A tryptophan sat in the middle of this site on the baseplate wedge subunit, with hydrophobic side chains and an asparagine nearby. Across it lay our starting design, a 69-residue minibinder made of two helices joined by a loop.

The target sequence: MSLYFTQFPIINYNITGKNSDLKAVVDIWRRVKVRSKIVNEISILDKYDVQEGDSPEVVAYKVYGSTDLFWIVCLMNNVVNRYYDWPLDEFTFQKFVADKYDNPEGIHHYEITQKSGRQSADGPSDYEHKLVVNSTTEGAVSVSNIQHERRLQDAKRQIKLLPPTYVSAFIEEFQLLINS

The starting binder: DEELIRIVRVLLEEAQEIIEILREIIEEIDRSGDGSDYIRQILESFLRIYQMNEKFLERFLKRLEKKAQ

Modelled complex:
Amino acid sequence: MSLYFTQFPIINYNITGKNSDLKAVVDIWRRVKVRSKIVNEISILDKYDVQEGDSPEVVAYKVYGSTDLFWIVCLMNNVVNRYYDWPLDEFTFQKFVADKYDNPEGIHHYEITQKSGRQSADGPSDYEHKLVVNSTTEGAVSVSNIQHERRLQDAKRQIKLLPPTYVSAFIEEFQLLINS
Amino acid sequence: DEELIRIVRVLLEEAQEIIEILREIIEEIDRSGDGSDYIRQILESFLRIYQMNEKFLERFLKRLEKKAQ
Repeated sequence: MSLYFTQFPIINYNITGKNSDLKAVVDIWRRVKVRSKIVNEISILDKYDVQEGDSPEVVAYKVYGSTDLFWIVCLMNNVVNRYYDWPLDEFTFQKFVADKYDNPEGIHHYEITQKSGRQSADGPSDYEHKLVVNSTTEGAVSVSNIQHERRLQDAKRQIKLLPPTYVSAFIEEFQLLINS
Repeated sequence: DEELIRIVRVLLEEAQEIIEILREIIEEIDRSGDGSDYIRQILESFLRIYQMNEKFLERFLKRLEKKAQ
């Protein structure tokens, strides 16, 4: 049983009295996450792509054999509030987009793919290789509101996991700390 | 194990960075007199949780470093 996460508040998707407040919190939290990005990647951590239906408990079960170890998954990925920090399921995502935008299929922005000398074969596209431009820019492609939001959700799906070989040591130190 | 120490140190640095950013945003909200008290309260709850994580990770790191000596 994990006592660590009993201390954390759970913020429900629908706890606000206004949709504008919910959208503002999401946008502020995205700004926090973008600004907090530290270059130091730890190579010993395992990478995992969150699948539809995966919760932290499901991932912990798949990787560690115990749903009770979900707190390790959350700690490694700074998942403090599941609505803001974990990928939304498809139903919740569709509702979020519909609440945020008058027209989910409306144009959010235009972009071009930045060309570089390393493109002898097209490399994977990501946000770092795309420039926001106006509609008159040659080669500009429209991005709808829902496409924009889906890209942001997809970025959340790539998480990092403590390899199983370190889990026993991690649990031992955690238990020592909570009992002191 | 030195690898576990490295993992915990990175987690601590991440928590510290998030705490700093949250404090800045909350101060901006207070200065502007902007908007909903609800938004401020949510951000403060995040700040307190990250402060607890920071304290936990600091103690964790100290124990791991001491154990490695």

Everything you will hear about binding came from prediction, and the structures too were computed rather than measured. Each variant was built on the best design so far, which I will call the parent.

## Variant 1: positions 17 and 56

Introducing Glu17Trp + Phe56Tyr gave a steep decline in predicted binding. In the parent, Glu17 only grazed the target, while Phe56 rested against target Tyr4, Phe174 and Leu177. A hydroxyl may have been unwelcome in that greasy patch, but the variant could not be placed reliably, and the bulky tryptophan could also have been responsible. The parent stayed.

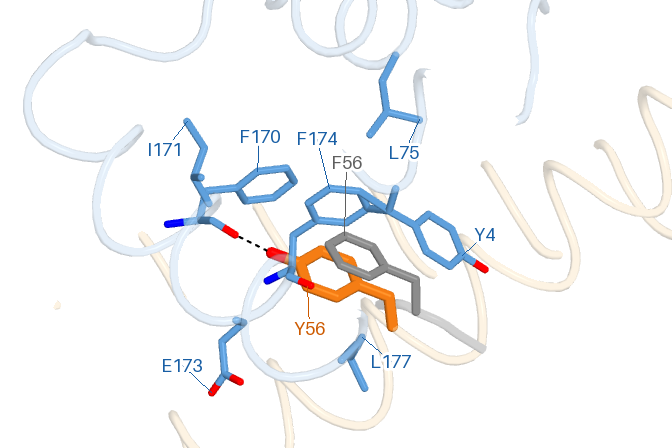
Phe56Tyr, with the old side chain gray, the new one orange, and target residues including Tyr4, Phe174 and Leu177 blue. Only one of the repeated predictions is pictured each time, with dashes for its possible hydrogen bonds; only those that persist from model to model count as bonds in the text.

## Variant 2: positions 21 and 56

Modelled binding after Ile21Leu + Phe56Arg was far weaker, and the pair was dropped. Binder Ile21 had lain against target Val32, Arg35 and Ser36. Leucine kept its hydrophobic character, whereas arginine brought a charge to the nonpolar surroundings of position 56. I suspect the arginine, though no dependable structure emerged to check that.

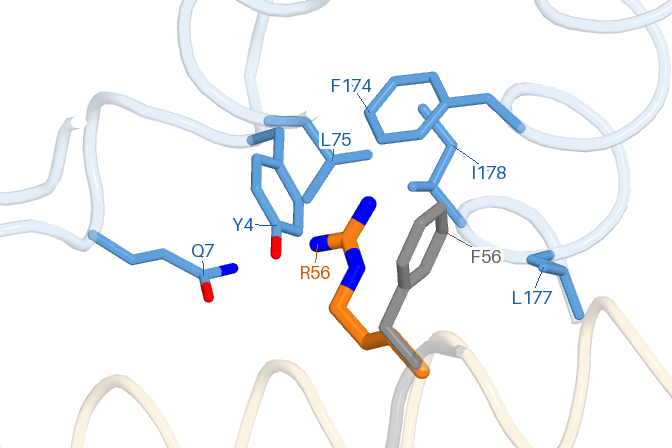
Phe56Arg, laid onto the parent's pose, near target Tyr4, Phe174 and Leu177.

## Variant 3: positions 35 and 53

Compared with the parent, Gly35Met + Asn53Arg was a stronger predicted binder, and it became the new parent. Binder Asn53 had hydrogen-bonded to target Tyr4. Arginine instead lay along target Phe8 and Leu75 and bonded to Asn78, which plausibly suited its long carbon stem and polar tip. Met35, in the binder's loop, merely brushed target Ile28. The contacts pointed toward the arginine, but neither substitution was tested alone.

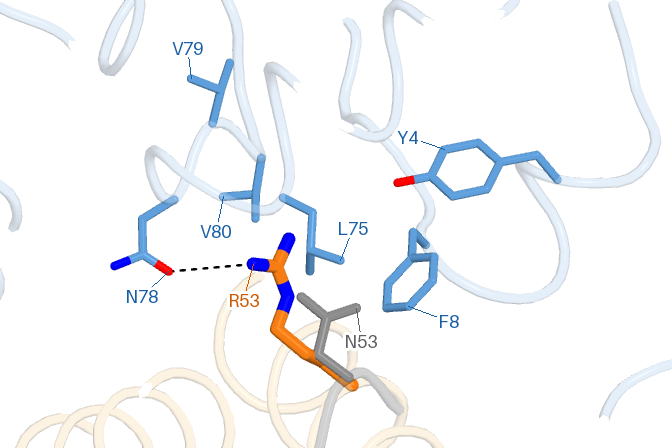
Asn53Arg among target Tyr4, Phe8, Leu75 and Asn78.

## Variant 4: positions 18 and 64

The computed effect of Ile18Pro + Leu64Met was sharply reduced target engagement, so the parent stood. Its Ile18 had touched target Val32 and Ser36, and its Leu64 had touched Glu173. The variant had no trustworthy placement. Proline lacks the backbone hydrogen that a helix needs, so distortion of the first helix seemed the likelier cause.

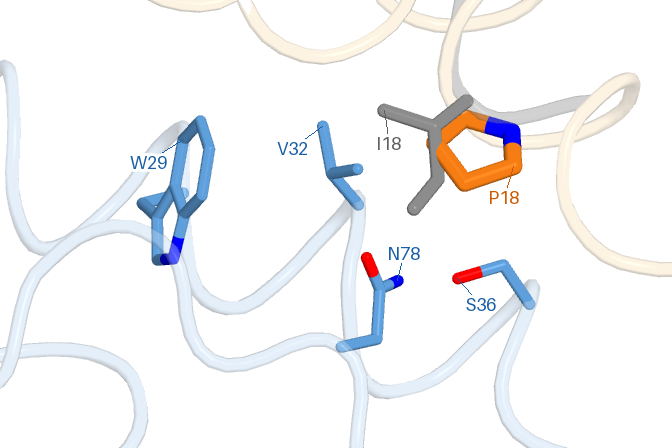
Ile18Pro beside target Trp29, Val32, Ser36 and Asn78.

## Variant 5: position 10

With Val10Thr came a large fall in predicted binding, and it was discarded. The parent's valine, on the first helix, had nestled against target Asn40 and Ile42. Threonine has nearly the same shape but trades a methyl for a hydroxyl. Although the modelled complex was too uncertain to interpret, this lone substitution suggested that the spot needed a nonpolar side chain.

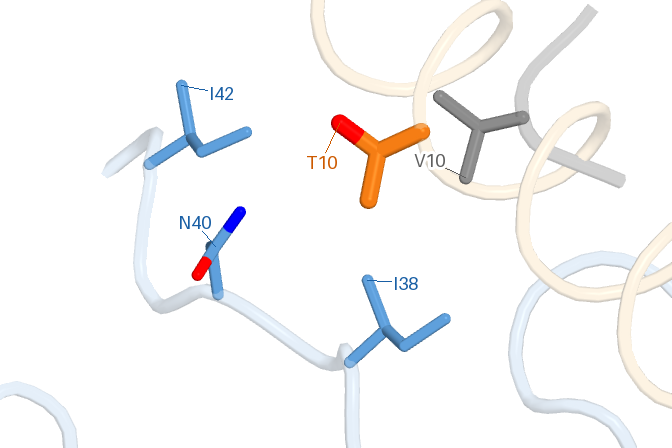
Val10Thr near target Ile38, Asn40 and Ile42.

## Variant 6: position 67

Expected binding after Lys67His was much weaker, so lysine stayed. Near the binder's C terminus, it had formed a salt bridge with target Glu173. Histidine is shorter and mostly uncharged, so it probably could not maintain that pairing, although there was no reliable structure to confirm it.

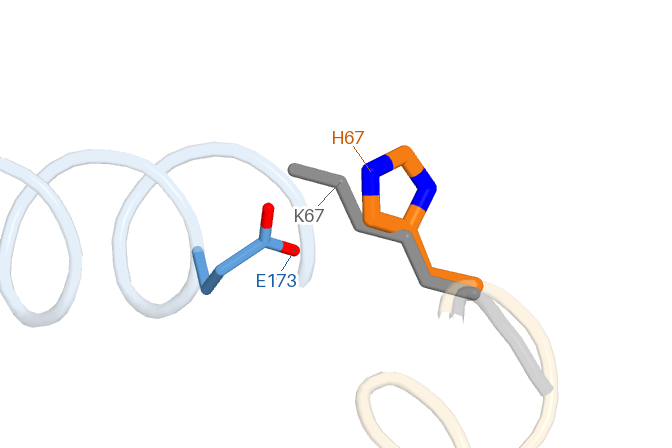
Lys67His, superimposed on the parent's pose, with target Glu173.

## Variant 7: position 56

Phe56Met made a weaker predicted binder than the parent and was not kept. The ring had contacted target Phe8, Phe174 and Leu177. Methionine lost Phe8 but added Leu75, Phe170 and Glu173, while binder Leu4 and Val10 lost contacts elsewhere. Touching more neighbors locally did not help, perhaps because a flexible chain filled this aromatic hollow less well than a rigid ring.

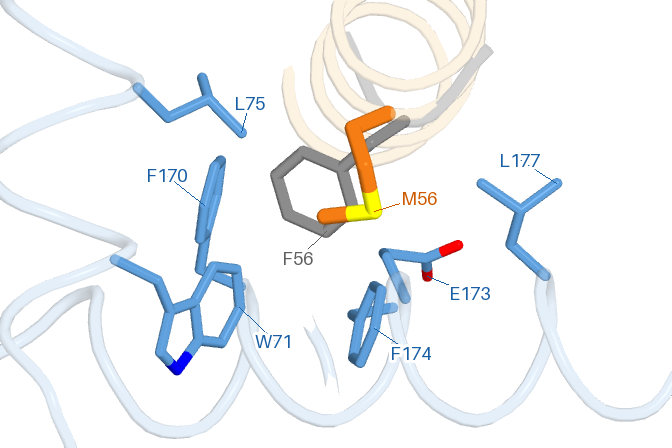
Phe56Met, with the parent laid onto the new pose, among target Leu75, Phe170, Phe174 and Leu177.

## Variant 8: positions 25 and 38

The effect of Ile25Val + Tyr38Glu was improved engagement in the prediction, and both were carried forward. Valine loosened the binder's contact with target Ile28. Glutamate replaced tyrosine's packing against target Asp21 with a hydrogen bond to Asn19, though it also put a negative charge beside that aspartate. Elsewhere, binder Glu17 gained hydrogen bonds to target Ser36 and the Lys37 backbone. These bonds may have outweighed the repulsion, but the credit could not be divided between the substitutions.

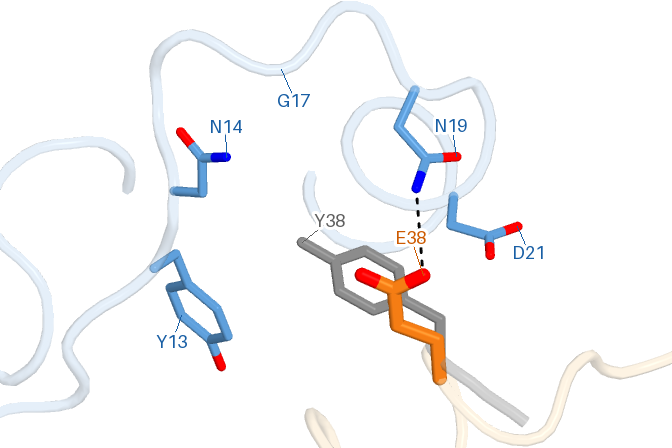
Tyr38Glu near target Gly17, Asn19 and Asp21.

## Variant 9: position 21

Introducing Ile21Asp produced essentially no shift in predicted binding, and the parent remained. Aspartate still lay against target Val32 and Arg35, and it bonded to the Ser36 backbone. Meanwhile binder Glu17 lost its hydrogen bonds to the same stretch, so gains and losses may have cancelled.

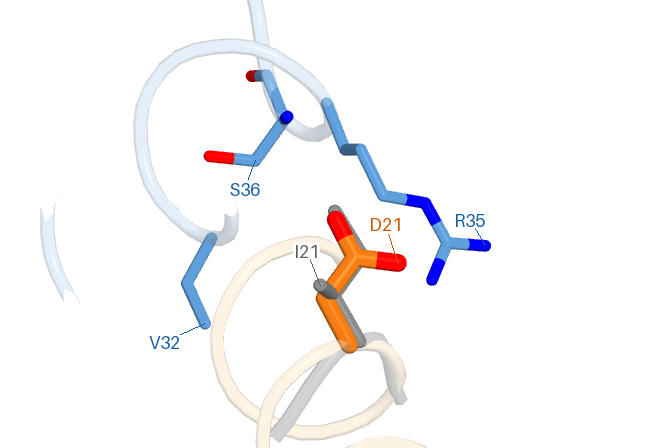
Ile21Asp facing target Val32, Arg35 and Ser36.

## Variant 10: positions 21 and 50

Computed binding after Ile21Gly + Tyr50Phe was stronger, making this the next parent. Glycine left little contact with target Val32 and Arg35, and binder Glu17 now formed a salt bridge with that arginine. At position 50, phenylalanine stayed against the target's central tryptophan, Trp29, and against Val80, and it leaned on Asn78 where tyrosine had hydrogen-bonded. The hydroxyl thus looked dispensable, although either substitution could have driven the gain.

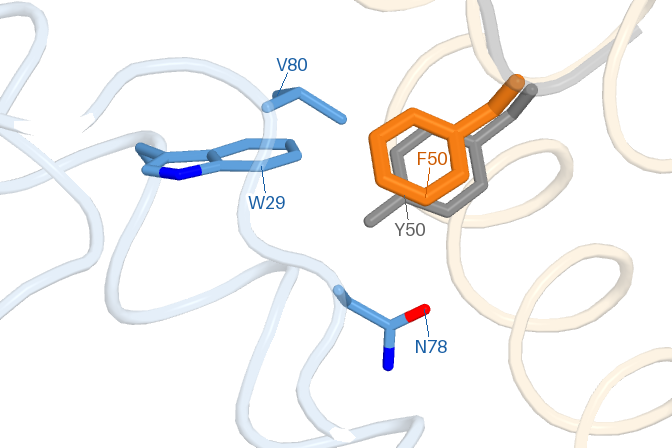
Tyr50Phe against target Trp29, Asn78 and Val80.

## Variant 11: position 49

Ile49Val was a stronger predicted binder than its parent and took its place. The smaller side chain kept target Ile11 and Val80 and let go of Pro9. Farther away, binder Glu3 and Ile7 gained contacts with target Tyr166, and binder Val8 met Phe170, while some other first-helix contacts disappeared. The local contacts did not explain the gain; perhaps removing a methyl let the whole binder settle differently.

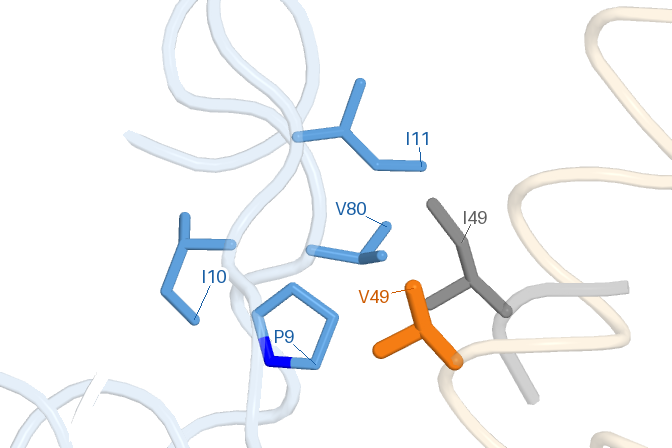
Ile49Val beside target Pro9, Ile11 and Val80.

## Variant 12: positions 50 and 59

The modelled effect of Phe50Trp + Arg59Gln was reduced engagement, and neither was retained. Tryptophan met the same target residues as phenylalanine: Trp29, Asn78 and Val80. Glutamine stayed on target Leu177 but lost arginine's hydrogen bond to Ser180. Binder Glu3 and Ile7 also parted from target Tyr166. Extra bulk, the missing bond or both could have been the cost.

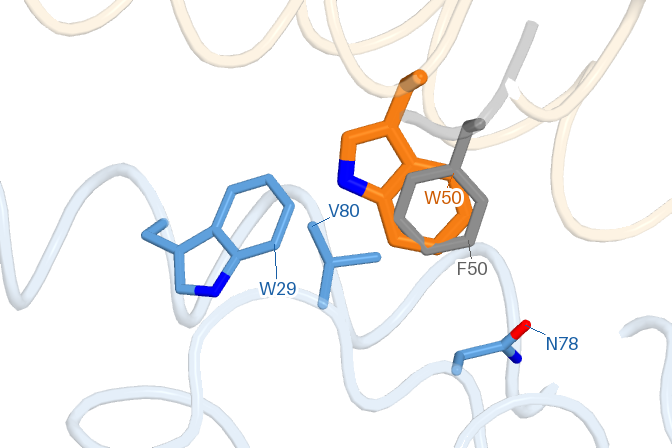
Phe50Trp with target Trp29, Asn78 and Val80.

## Variant 13: positions 7 and 60

Bringing in Ile7Tyr + Phe60His gave a severe decline in predicted binding, leaving the parent in place. Its Ile7 had fitted among target Ile44, Leu45, Leu162 and Tyr166, and its Phe60 against Ala169, Phe170 and Glu173. No credible arrangement was found for the variant. Both substitutions added polarity at largely hydrophobic contacts, and tyrosine added bulk, so either might have spoiled the fit.

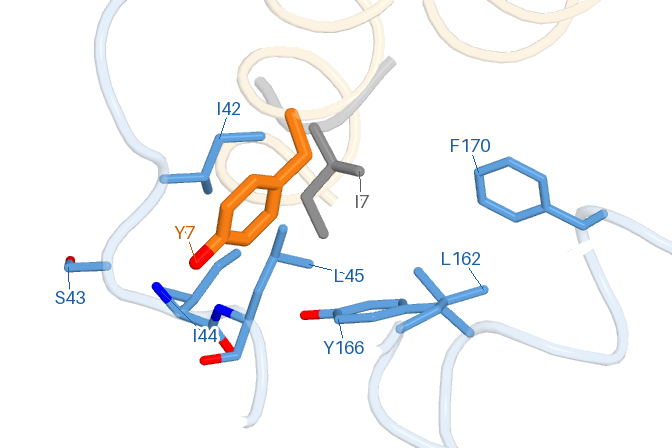
Ile7Tyr, overlaid on the parent's pose, among target Ile44, Leu45, Leu162 and Tyr166.

## Variant 14: positions 25 and 49

Predicted binding after Val25Ala + Val49Ile was weaker, so both valines stayed. Alanine scarcely reached target Ile28. Restoring isoleucine brought back the contact with target Pro9 and was accompanied by the loss of first-helix contacts with Tyr166. That mirrored the earlier result at position 49, although the alanine may have contributed too.

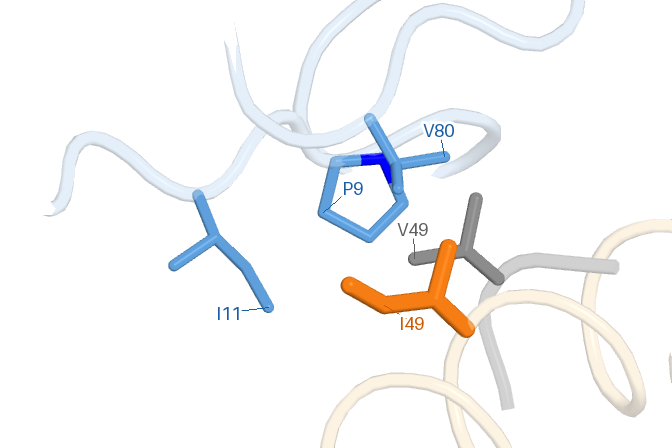
Val49Ile near target Pro9, Ile11 and Val80.

## Variant 15: positions 22 and 53

Against the parent, Leu22Val + Arg53Lys was a far weaker predicted binder and was set aside. Shortening binder Leu22 preserved its contact with target Val32 but lost Trp29. Lysine kept target Leu75 and bonded to its backbone and to Asn78, yet gave up arginine's contact with Phe8 and its bond to the Val79 backbone. Each seemingly conservative substitution had lost an aromatic partner, and either loss may have mattered.

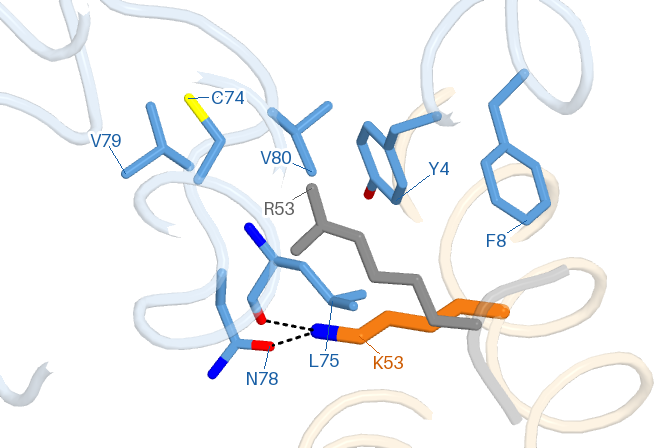
Arg53Lys among target Phe8, Leu75, Asn78 and Val79.

## What the predictions favored

The best design overall was variant 11, predicted to bind far better than the start, with a confidently modelled interface. It carried Ile21Gly + Ile25Val + Gly35Met + Tyr38Glu + Ile49Val + Tyr50Phe + Asn53Arg.

Its sequence: DEELIRIVRVLLEEAQEIIEGLREVIEEIDRSGDMSDEIRQILESFLRVFQMREKFLERFLKRLEKKAQ

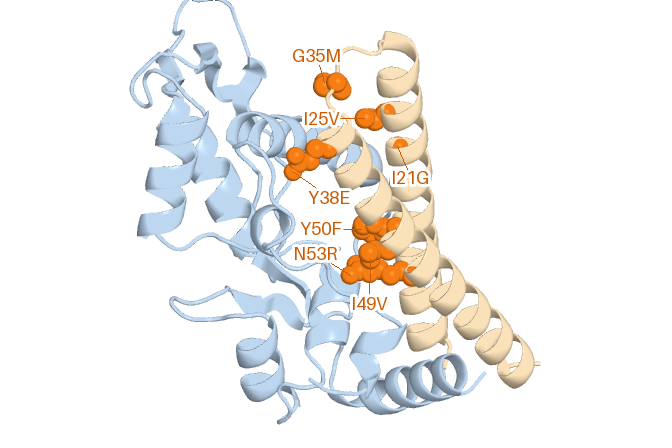
The whole final complex, with the target pale blue, the binder pale orange, and side chains that differ from the start as orange spheres.

So what did this target want? The predictions favored a long hydrophobic face with polar contacts along its edges. At the center, binder Ile18, Leu22, Phe46 and Phe50 gathered around target Trp29. Toward one end, binder Ile7, Phe56 and Phe60 covered the patch containing target Tyr166, Phe170 and Phe174. Single substitutions gave the clearest preferences on the binder: valine over threonine at 10, valine over isoleucine at 49, phenylalanine over methionine at 56, and lysine over histidine at 67, although that lysine's salt bridge was absent from the final interface.

Paired substitutions gave softer support for arginine at binder positions 53 and 59, where it could both pack and hydrogen-bond, and for phenylalanine at 50. Position 21 was forgiving, accepting aspartate or glycine. The predictions argued against proline within the first helix, added polarity at 7, 10, 56 or 60, extra bulk at 49 or 50, and shortening the side chains that reached target Trp29 and Phe8.